Recognition of a bacterial protein by a nanobody

The target was a bacterial large polyvalent protein associated domain-containing protein, possibly a single domain of it, with the sequence: MDIQDTIDRITECAEAKGWSVHTSKNPKTEIWQFEFSQSTKAGQDFNFSAEMKDGDPDSLIKSVREYYEGFDPDEEAYLWIGEDGHGRNGAPYHIRDIVADMEDAESMVLDLLAALEETDFDPTEE

The starting binder was a 125-residue nanobody: QVQLQESGGGLVQPGGSLRLSCAASGLTFSGLYMGWFRQAPGKEREFVAMINAGGGSTDYADSVKGRFTISRDNGKNTVYLQMDSLKPEDTAVYYCAAVRSSFGPLSYEQAYASWGQGTQVTVSS

Co-folded model of the target and the binder:
Amino acid sequence: MDIQDTIDRITECAEAKGWSVHTSKNPKTEIWQFEFSQSTKAGQDFNFSAEMKDGDPDSLIKSVREYYEGFDPDEEAYLWIGEDGHGRNGAPYHIRDIVADMEDAESMVLDLLAALEETDFDPTEE
Amino acid sequence: QVQLQESGGGLVQPGGSLRLSCAASGLTFSGLYMGWFRQAPGKEREFVAMINAGGGSTDYADSVKGRFTISRDNGKNTVYLQMDSLKPEDTAVYYCAAVRSSFGPLSYEQAYASWGQGTQVTVSS
């Protein structure tokens, strides 16, 4: 399977779970950047990036897994609220609702990771 | 835990150019969203520019559009700010910032989890 077929399969997998995907390649390396984008339930534009090395989809899965394992909804909510407690949108929100939205973001990443882990990137007919 | 170190600041005449660098150390630089902010004496820190993890998407404050260019070299774990046509009002301490995720606009300083210590840029005759 060539690299473009692998990218297309990753993209299809992510789109089935509601993500938009943008890919780019560093011209000096065999590293492909995947930017995954989706709105949270509260309407926040959520983006994160993961990398694929040498066209190997297992390396992308590991990168997404590492991002997921490092995601802390409490820390993300704390950053969102800001030091003065007014939040990025200039209005105080109930802290519980902010944390819940970050927990939903965490679940969205888990759905992506699970879908990627279930995908057969080496099918017999292709 | 990413650590950021700015360099390249200095004194320059109006109309001159400087290139700032921000070296990152720690985990996966290529996954980081990067920004530049600046703070003039007696003023609040303000957004200058941002670049996404892959380098394909950038944004700039209106006051610097057409004069400043943000770029990155993921092989060197470095983000750059090329500043051309410098004006006295560009005088400030310039800060590099980074975050692993984008939730909403990256023009807000609250979006960034890690910050450098800053580098002074002075534009004066």
């Amino acid at each position: 399977m060539d690299i473009q077929d692998t990218i297309d399969r990753i993209t299809e997998c992510a789109e089935a779970k509601g993500w938009s995907v943008h890919t780019s390649k560093n011209p000096k390396t065999e590293i492909w950047q995947f930017e995954f984008s989706q709105s949270t339930k509260a309407g926040q534009d959520f983006n994160f990036s993961a990398e694929m090395k040498d066209g190997d989809p297992d390396s992308l899965i590991k990168s997404v897994r590492e991002y997921y394992e490092g995601f802390d909804p409490d820390e993300e909510a704390y950053l969102w609220i800001g030091e003065d407690g007014h939040g990025r949108n200039g209005a105080p929100y109930h802290i519980r609702d902010i944390v819940a939205d970050m927990e939903d973001a965490e679940s969205m990443v888990l759905d992506l990771l699970a879908a990627l882990e279930e995908t057969d990137f080496d099918p017999t007919e292709e | 835990q990413v650590q950021l170190q700015e360099s390249g600041g200095g004194l320059v005449q109006p109309g001159g150019s400087l290139r700032l660098s921000c070296a990152a150390s720690g985990l996966t630089f290529s996954g980081l969203y990067m920004g530049w902010f600046r703070q003039a004496p007696g003023k609040e820190r303000e957004f200058v520019a941002m670049i996404n993890a892959g380098g394909g998407s950038t944004d700039y404050a209106d006051s610097v559009k057409g004069r400043f260019t943000i770029s990155r070299d993921n092989g060197k774990n470095t983000v750059y700010l090329q500043m051309d046509s410098l004006k006295p009002e560009d005088t400030a301490v310039y800060y590099c910032a980074a975050v692993r995720s984008s939730f909403g606009p990256l023009s807000y300083e609250q979006a960034y989890a890690s910050w450098g210590q800053g580098t002074q840029v002075t534009v004066s005759s």

Residues are numbered sequentially along each chain, not by an antibody scheme. All structures and outcomes here were computed, and no affinity was measured.

The site combined target strands, bearing Glu35 and the stretch from Gln44 to Glu51, with neighboring helices and a loop carrying Arg88 and Asn89. Binder Tyr33 in CDR1 and Asn52 in CDR2 hydrogen-bonded to target Glu35. In CDR3, the backbones of Ser102 and Gly104 paired with those of target Asn47 and Asp45. Between them, binder Phe103 sat in a largely nonpolar pocket that included target Phe46, Phe71 and Met102. Each variant was made from, and compared with, the best design so far, called the reference.

Gly104Leu, in CDR3, was predicted to diminish binding sharply. The leucine rested against target Arg88 and Asn89, but the backbone hydrogen bond to target Asp45 was gone. Glycine permits close approach and unusual backbone angles, and this pairing probably needed one or both.

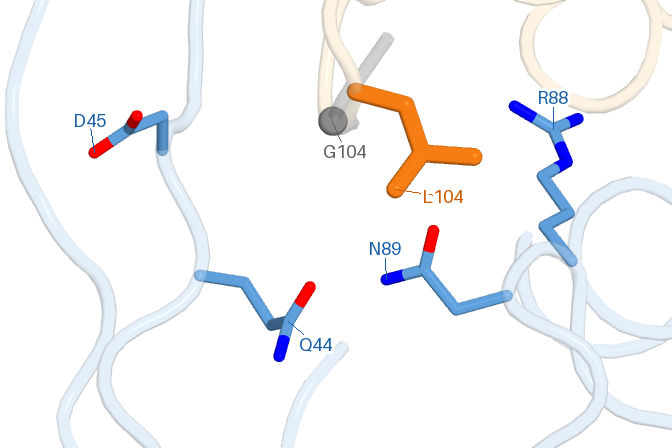
Gly104Leu near target Asp45, Arg88 and Asn89, with the old side chain gray, the new one orange and target residues blue. In every panel, a dashed line is a polar contact in that particular model; some don't hold up in repeat predictions, and the text doesn't count them.

With Ala111Asp, also in CDR3, computed binding went up. The alanine had only grazed target Arg88, whereas the aspartate formed a salt bridge with it, a plausible source of the gain. Binder Phe103 also reached target Trp80, and binder Tyr108 settled against target Asn89, although binder Ala113 left target Leu79. This variant became the reference.

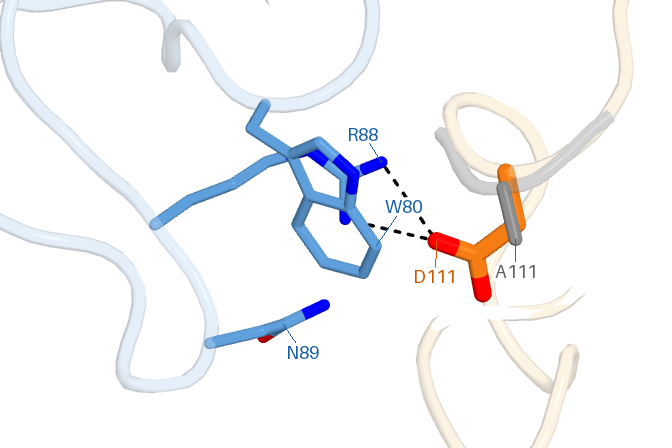
Ala111Asp with target Trp80, Arg88 and Asn89.

Gly54Asn + Arg100Phe + Phe103Tyr + Asp111Gln was predicted to impair binding severely. The binder shifted on the target. Its Tyr103 hydrogen-bonded to target Asp101 but no longer lay against target Phe46 and Phe71, suggesting that the hydroxyl drew the ring out of position. Binder Phe100 lost the arginine's hydrogen bond to the target Gly70 backbone, Gln111 traded the salt bridge for contact with target Trp80, and Asn54 made only glancing contacts. The loss could not be assigned to any one mutation.

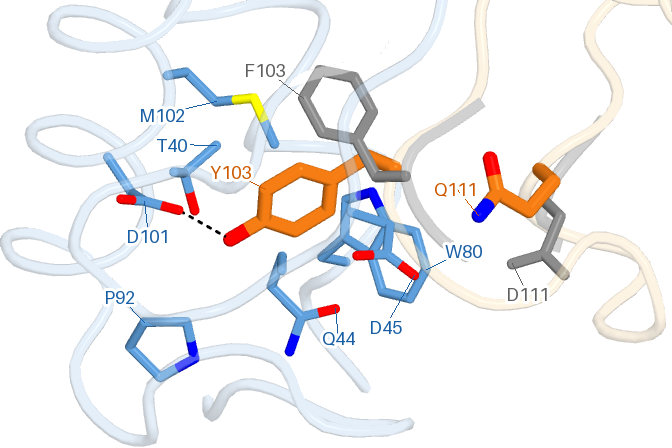
Phe103Tyr and Asp111Gln with target residues including Thr40, Trp80, Asp101 and Met102.

Computed binding fell steeply for Tyr33His + Val99Leu + Tyr108Gln + Tyr112Phe. No reliable placement was found, so only the old contacts offered clues. Binder Val99 and Tyr112 had merely brushed target Leu79, and Tyr108 had lain against target Asn89. Binder Tyr33 had more to lose, since it bonded to target Glu35 and the Phe48 backbone while covering Asn47, a span that the shorter histidine may not match.

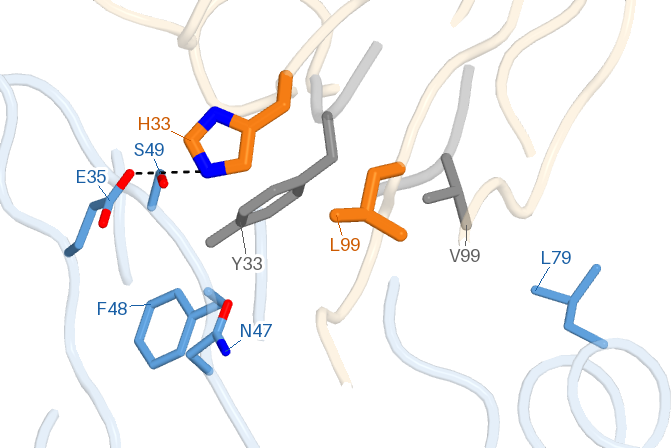
Tyr33His and Val99Leu with target Glu35, Asn47, Phe48, Ser49 and Leu79.

Gly54Leu + Ser102Phe + Phe103Trp + Gly104Leu was predicted to diminish binding greatly, and its position on the target was uncertain. Beyond the change at the lightly engaged CDR2 Gly54, it enlarged both backbone-pairing residues and the pocket residue between them. Crowding was a likely cause, although Gly104Leu had been costly even alone.

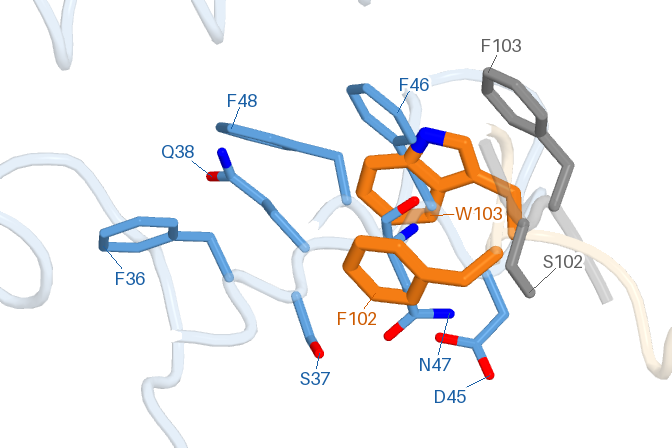
Ser102Phe and Phe103Trp, laid onto the reference pose, with target residues including Asp45, Phe46 and Asn47.

Gln110Asp, a single CDR3 mutation, sent computed binding far down. The glutamine had lain along target Arg88 and bonded to it through both side chain and backbone. The aspartate kept only faint contact with target Arg88 and Leu79. An acid near an arginine did not guarantee a salt bridge, perhaps because it was too short to take the glutamine's place.

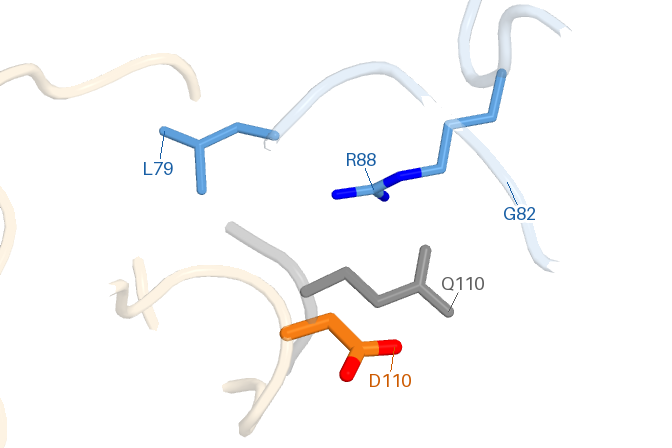
Gln110Asp with target Leu79, Gly82 and Arg88.

Thr28Asp + Gly31Asn + Ser102Ala + Ser107Arg was predicted to improve binding. In CDR1, Gly31 had hardly reached target Ser49, whereas Asn31 hydrogen-bonded to it and fitted against Ser49 and Ala50. Binder Ala102 gave up the serine's side-chain bond to target Asn47 but kept the backbone pairing, and binder Ser101 gained a bond to target Glu76. Binder positions 28 and 107 made no lasting contact before or after. Asn31 offered the most visible explanation, though it was not tested alone. All four mutations entered the reference.

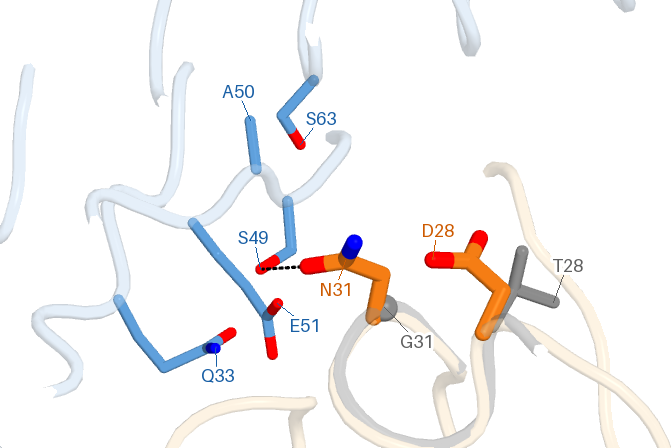
Gly31Asn and Thr28Asp with target Gln33, Ser49, Ala50, Glu51 and Ser63.

For Phe103Leu + Gly104Ser + Tyr108Trp, computed binding dropped heavily, and no dependable complex emerged. Leucine would fill less of the pocket and lack an aromatic face for target Phe46 and Phe71, while even a serine might disturb the pairing with target Asp45. Binder Tyr108 had only skimmed target Asn89 in this reference, and the tryptophan's part was unclear.

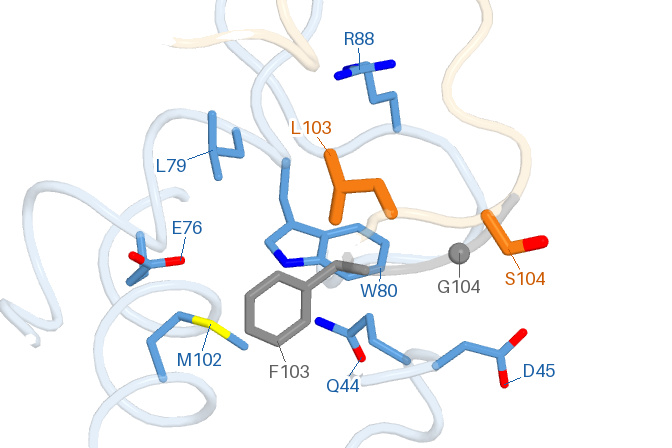
Phe103Leu and Gly104Ser with target residues including Asp45, Trp80, Arg88 and Met102.

Asn31Leu + Ser101Phe + Asp111Trp was predicted to impair binding greatly, leaving the binding mode unresolved. Hydrophobic side chains replaced polar ones that had bonded to the target: Asn31 to Ser49, Ser101 to Tyr67 and Glu76, and Asp111 to Arg88. The added bulk presumably could not compensate on these polar surfaces.

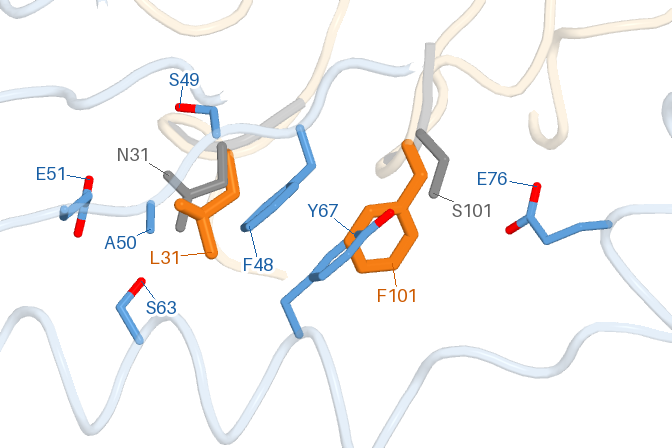
Asn31Leu and Ser101Phe, laid onto the reference pose, with target residues including Ser49, Tyr67 and Glu76.

Computed binding went down markedly with Ser30Gly + Ser101Gln + Gly104Leu + Tyr112Thr, which could not be placed with confidence. Binder Ser30 lost the hydroxyl that had met target Glu51, and Gln101 may have been too long to bond to target Tyr67 as the serine did. Binder Tyr112 had been peripheral. The presence of Gly104Leu prevented any firm judgment of the other mutations.

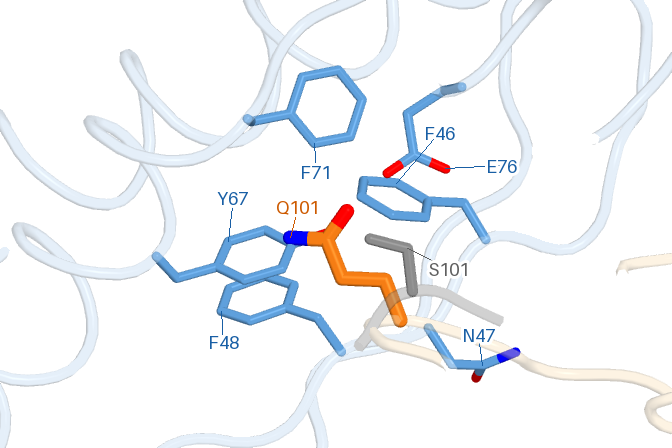
Ser101Gln, laid onto the reference pose, with target residues including Tyr67, Phe71 and Glu76.

Ser57Arg + Glu109Pro + Asp111Ser was predicted to boost binding. Ser57 in CDR2 had made no stable contact, but the long, positive arginine formed a salt bridge with target Glu35. Binder position 109 stayed clear of the target. Ser111 surrendered the bridge to target Arg88, and binder Gln110 moved from that residue to Leu79, bonding to its backbone. Binder Arg100 gained a bond to the target Ser49 backbone, while binder Asn31 lost its bond to that serine and framework Asp73 its bridge to target Lys28. Arg57 may have driven the gain, and the Asp111 bridge was evidently dispensable in this setting. The variant became the reference.

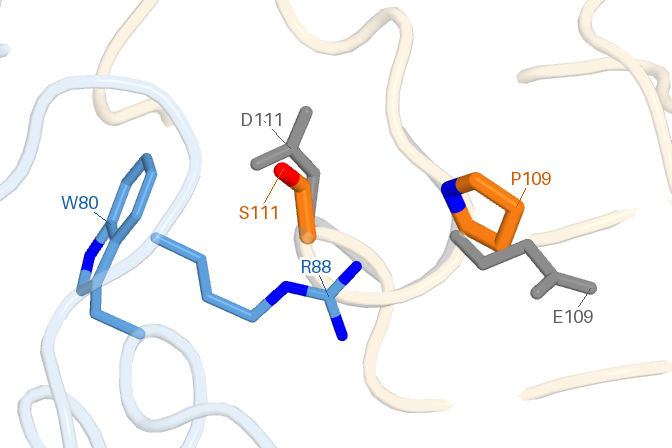
Asp111Ser and Glu109Pro with target Trp80 and Arg88.

Tyr33Thr was predicted to diminish binding drastically, and no credible placement remained. The tyrosine had covered target Glu35, Asn47 and Phe48 and hydrogen-bonded to Glu35. Threonine also has a hydroxyl, but lacks the ring and the reach, which suggested that this CDR1 position needed a broad, long side chain.

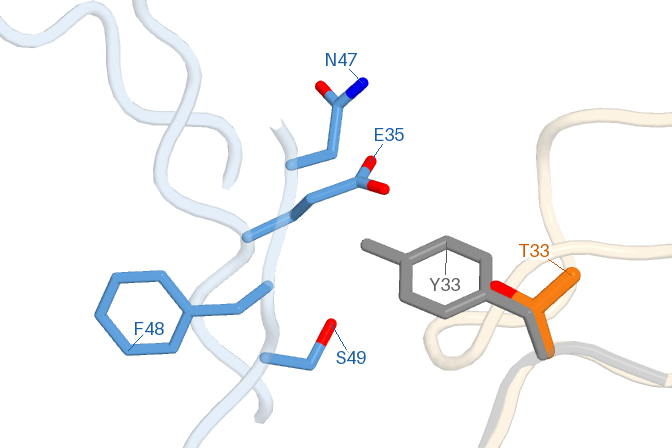
Tyr33Thr, laid onto the reference pose, with target Glu35, Asn47, Phe48 and Ser49.

With Ser30Thr + Ser101Gly + Phe103Tyr + Gly104Arg, computed binding fell a long way and the complex was poorly defined. Binder Thr30 kept a hydroxyl that might serve target Glu51, but Gly101 had none for target Tyr67. The other mutations put a polar group into the pocket and a large side chain beside target Asp45. Any of these could have contributed.

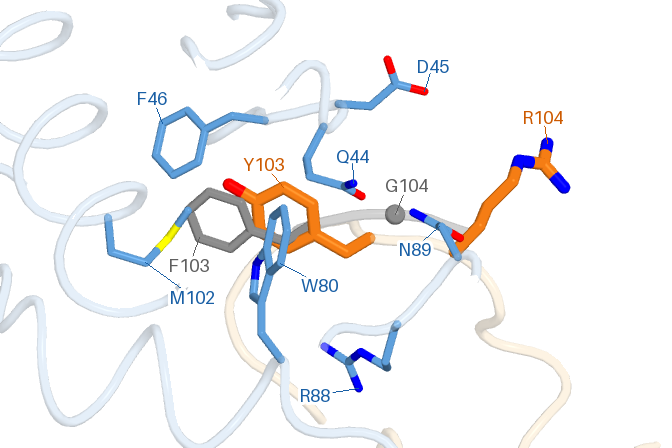
Phe103Tyr and Gly104Arg with target residues including Asp45, Phe46, Trp80 and Arg88.

Asn52Val + Arg57Ile + Arg100Lys + Tyr108Leu was predicted to impair binding substantially. Binder Val52 touched target Glu35 and Ile57 touched target His22, but the hydrogen bond and salt bridge these positions had made to Glu35 were lost. A new backbone bond from binder Gly54 to that glutamate apparently did not make up for them. Binder Lys100 kept the charge, yet lost the bond to the target Ser49 backbone and the close fit against Tyr67, hinting that arginine's flat guanidinium group mattered. Binder Leu108 scarcely met target Asn89.

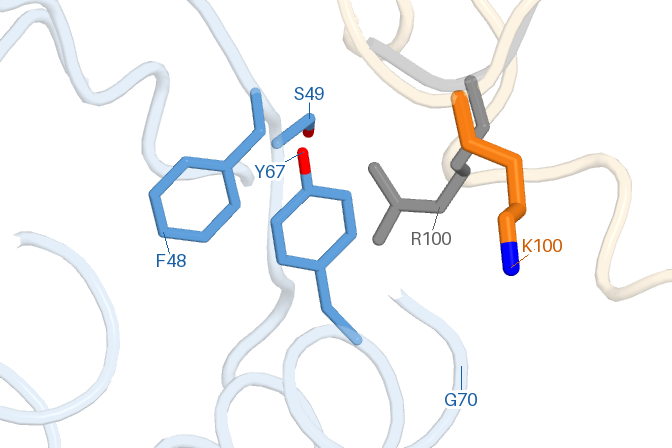
Arg100Lys with target Phe48, Ser49, Tyr67 and Gly70.

Tyr108Ser alone brought computed binding down sharply. The tyrosine had leaned on target Asn89, while the serine made no persistent contact. Binder Phe103 also lost target Thr40, binder Gln110 lost its bond to the target Leu79 backbone, and binder Arg100 switched its bond from target Ser49 to Gly70. So small a direct contact hardly explained the loss, and the tyrosine may also have supported the shape of CDR3.

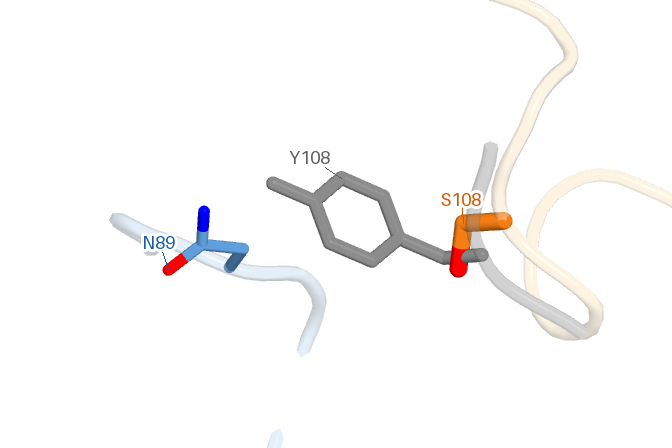
Tyr108Ser with target Asn89.

Asn52Asp + Ala53His + Ser101Ala was predicted to diminish binding severely, with no trustworthy placement. Binder Asp52 put a negative charge where asparagine had bonded to target Glu35, inviting repulsion. His53 added bulk near target Gln33 and Ser49, and Ala101 removed the hydroxyl that had bonded to target Tyr67. Their separate effects were unknown.

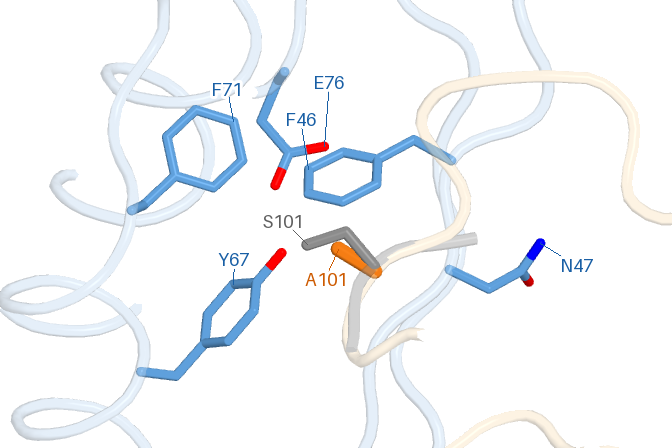
Ser101Ala, laid onto the reference pose, with target residues including Tyr67, Phe71 and Glu76.

The best design overall carried Thr28Asp + Gly31Asn + Ser57Arg + Ser102Ala + Ser107Arg + Glu109Pro + Ala111Ser. Its interface was modelled with confidence, and it was predicted to bind far better than the start. Its sequence was: QVQLQESGGGLVQPGGSLRLSCAASGLDFSNLYMGWFRQAPGKEREFVAMINAGGGRTDYADSVKGRFTISRDNGKNTVYLQMDSLKPEDTAVYYCAAVRSAFGPLRYPQSYASWGQGTQVTVSS

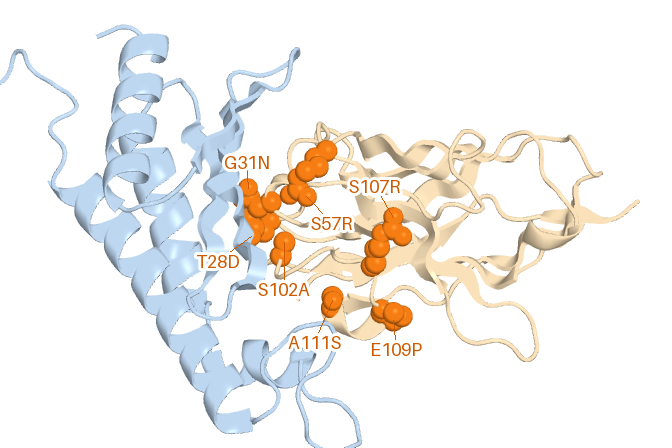
The final complex, with the target pale blue, the binder pale orange and side chains that differ from the start as orange spheres.

Against this target, the predictions favored a CDR3 with serine or alanine at 102 and glycine at 104, pairing with the target backbone and holding Phe103 in the pocket. Around target Glu35 they favored binder Tyr33, Asn52 and Arg57, all hydrogen-bond donors or positively charged. Single mutations gave the clearest support for keeping binder Tyr33, Gly104, Tyr108 and Gln110. Support for binder Ser30, Asn31, Asn52, Arg57, Arg100, Ser101 and Phe103 came from combined mutations and was less certain, and position 111 accepted either aspartate or serine in improved designs. The predictions argued against a side chain at binder position 104, a smaller residue at 33, 108 or 110, and, more tentatively, against altering the ring at 103, placing an acid beside target Glu35, or exchanging polar contacts for hydrophobic bulk.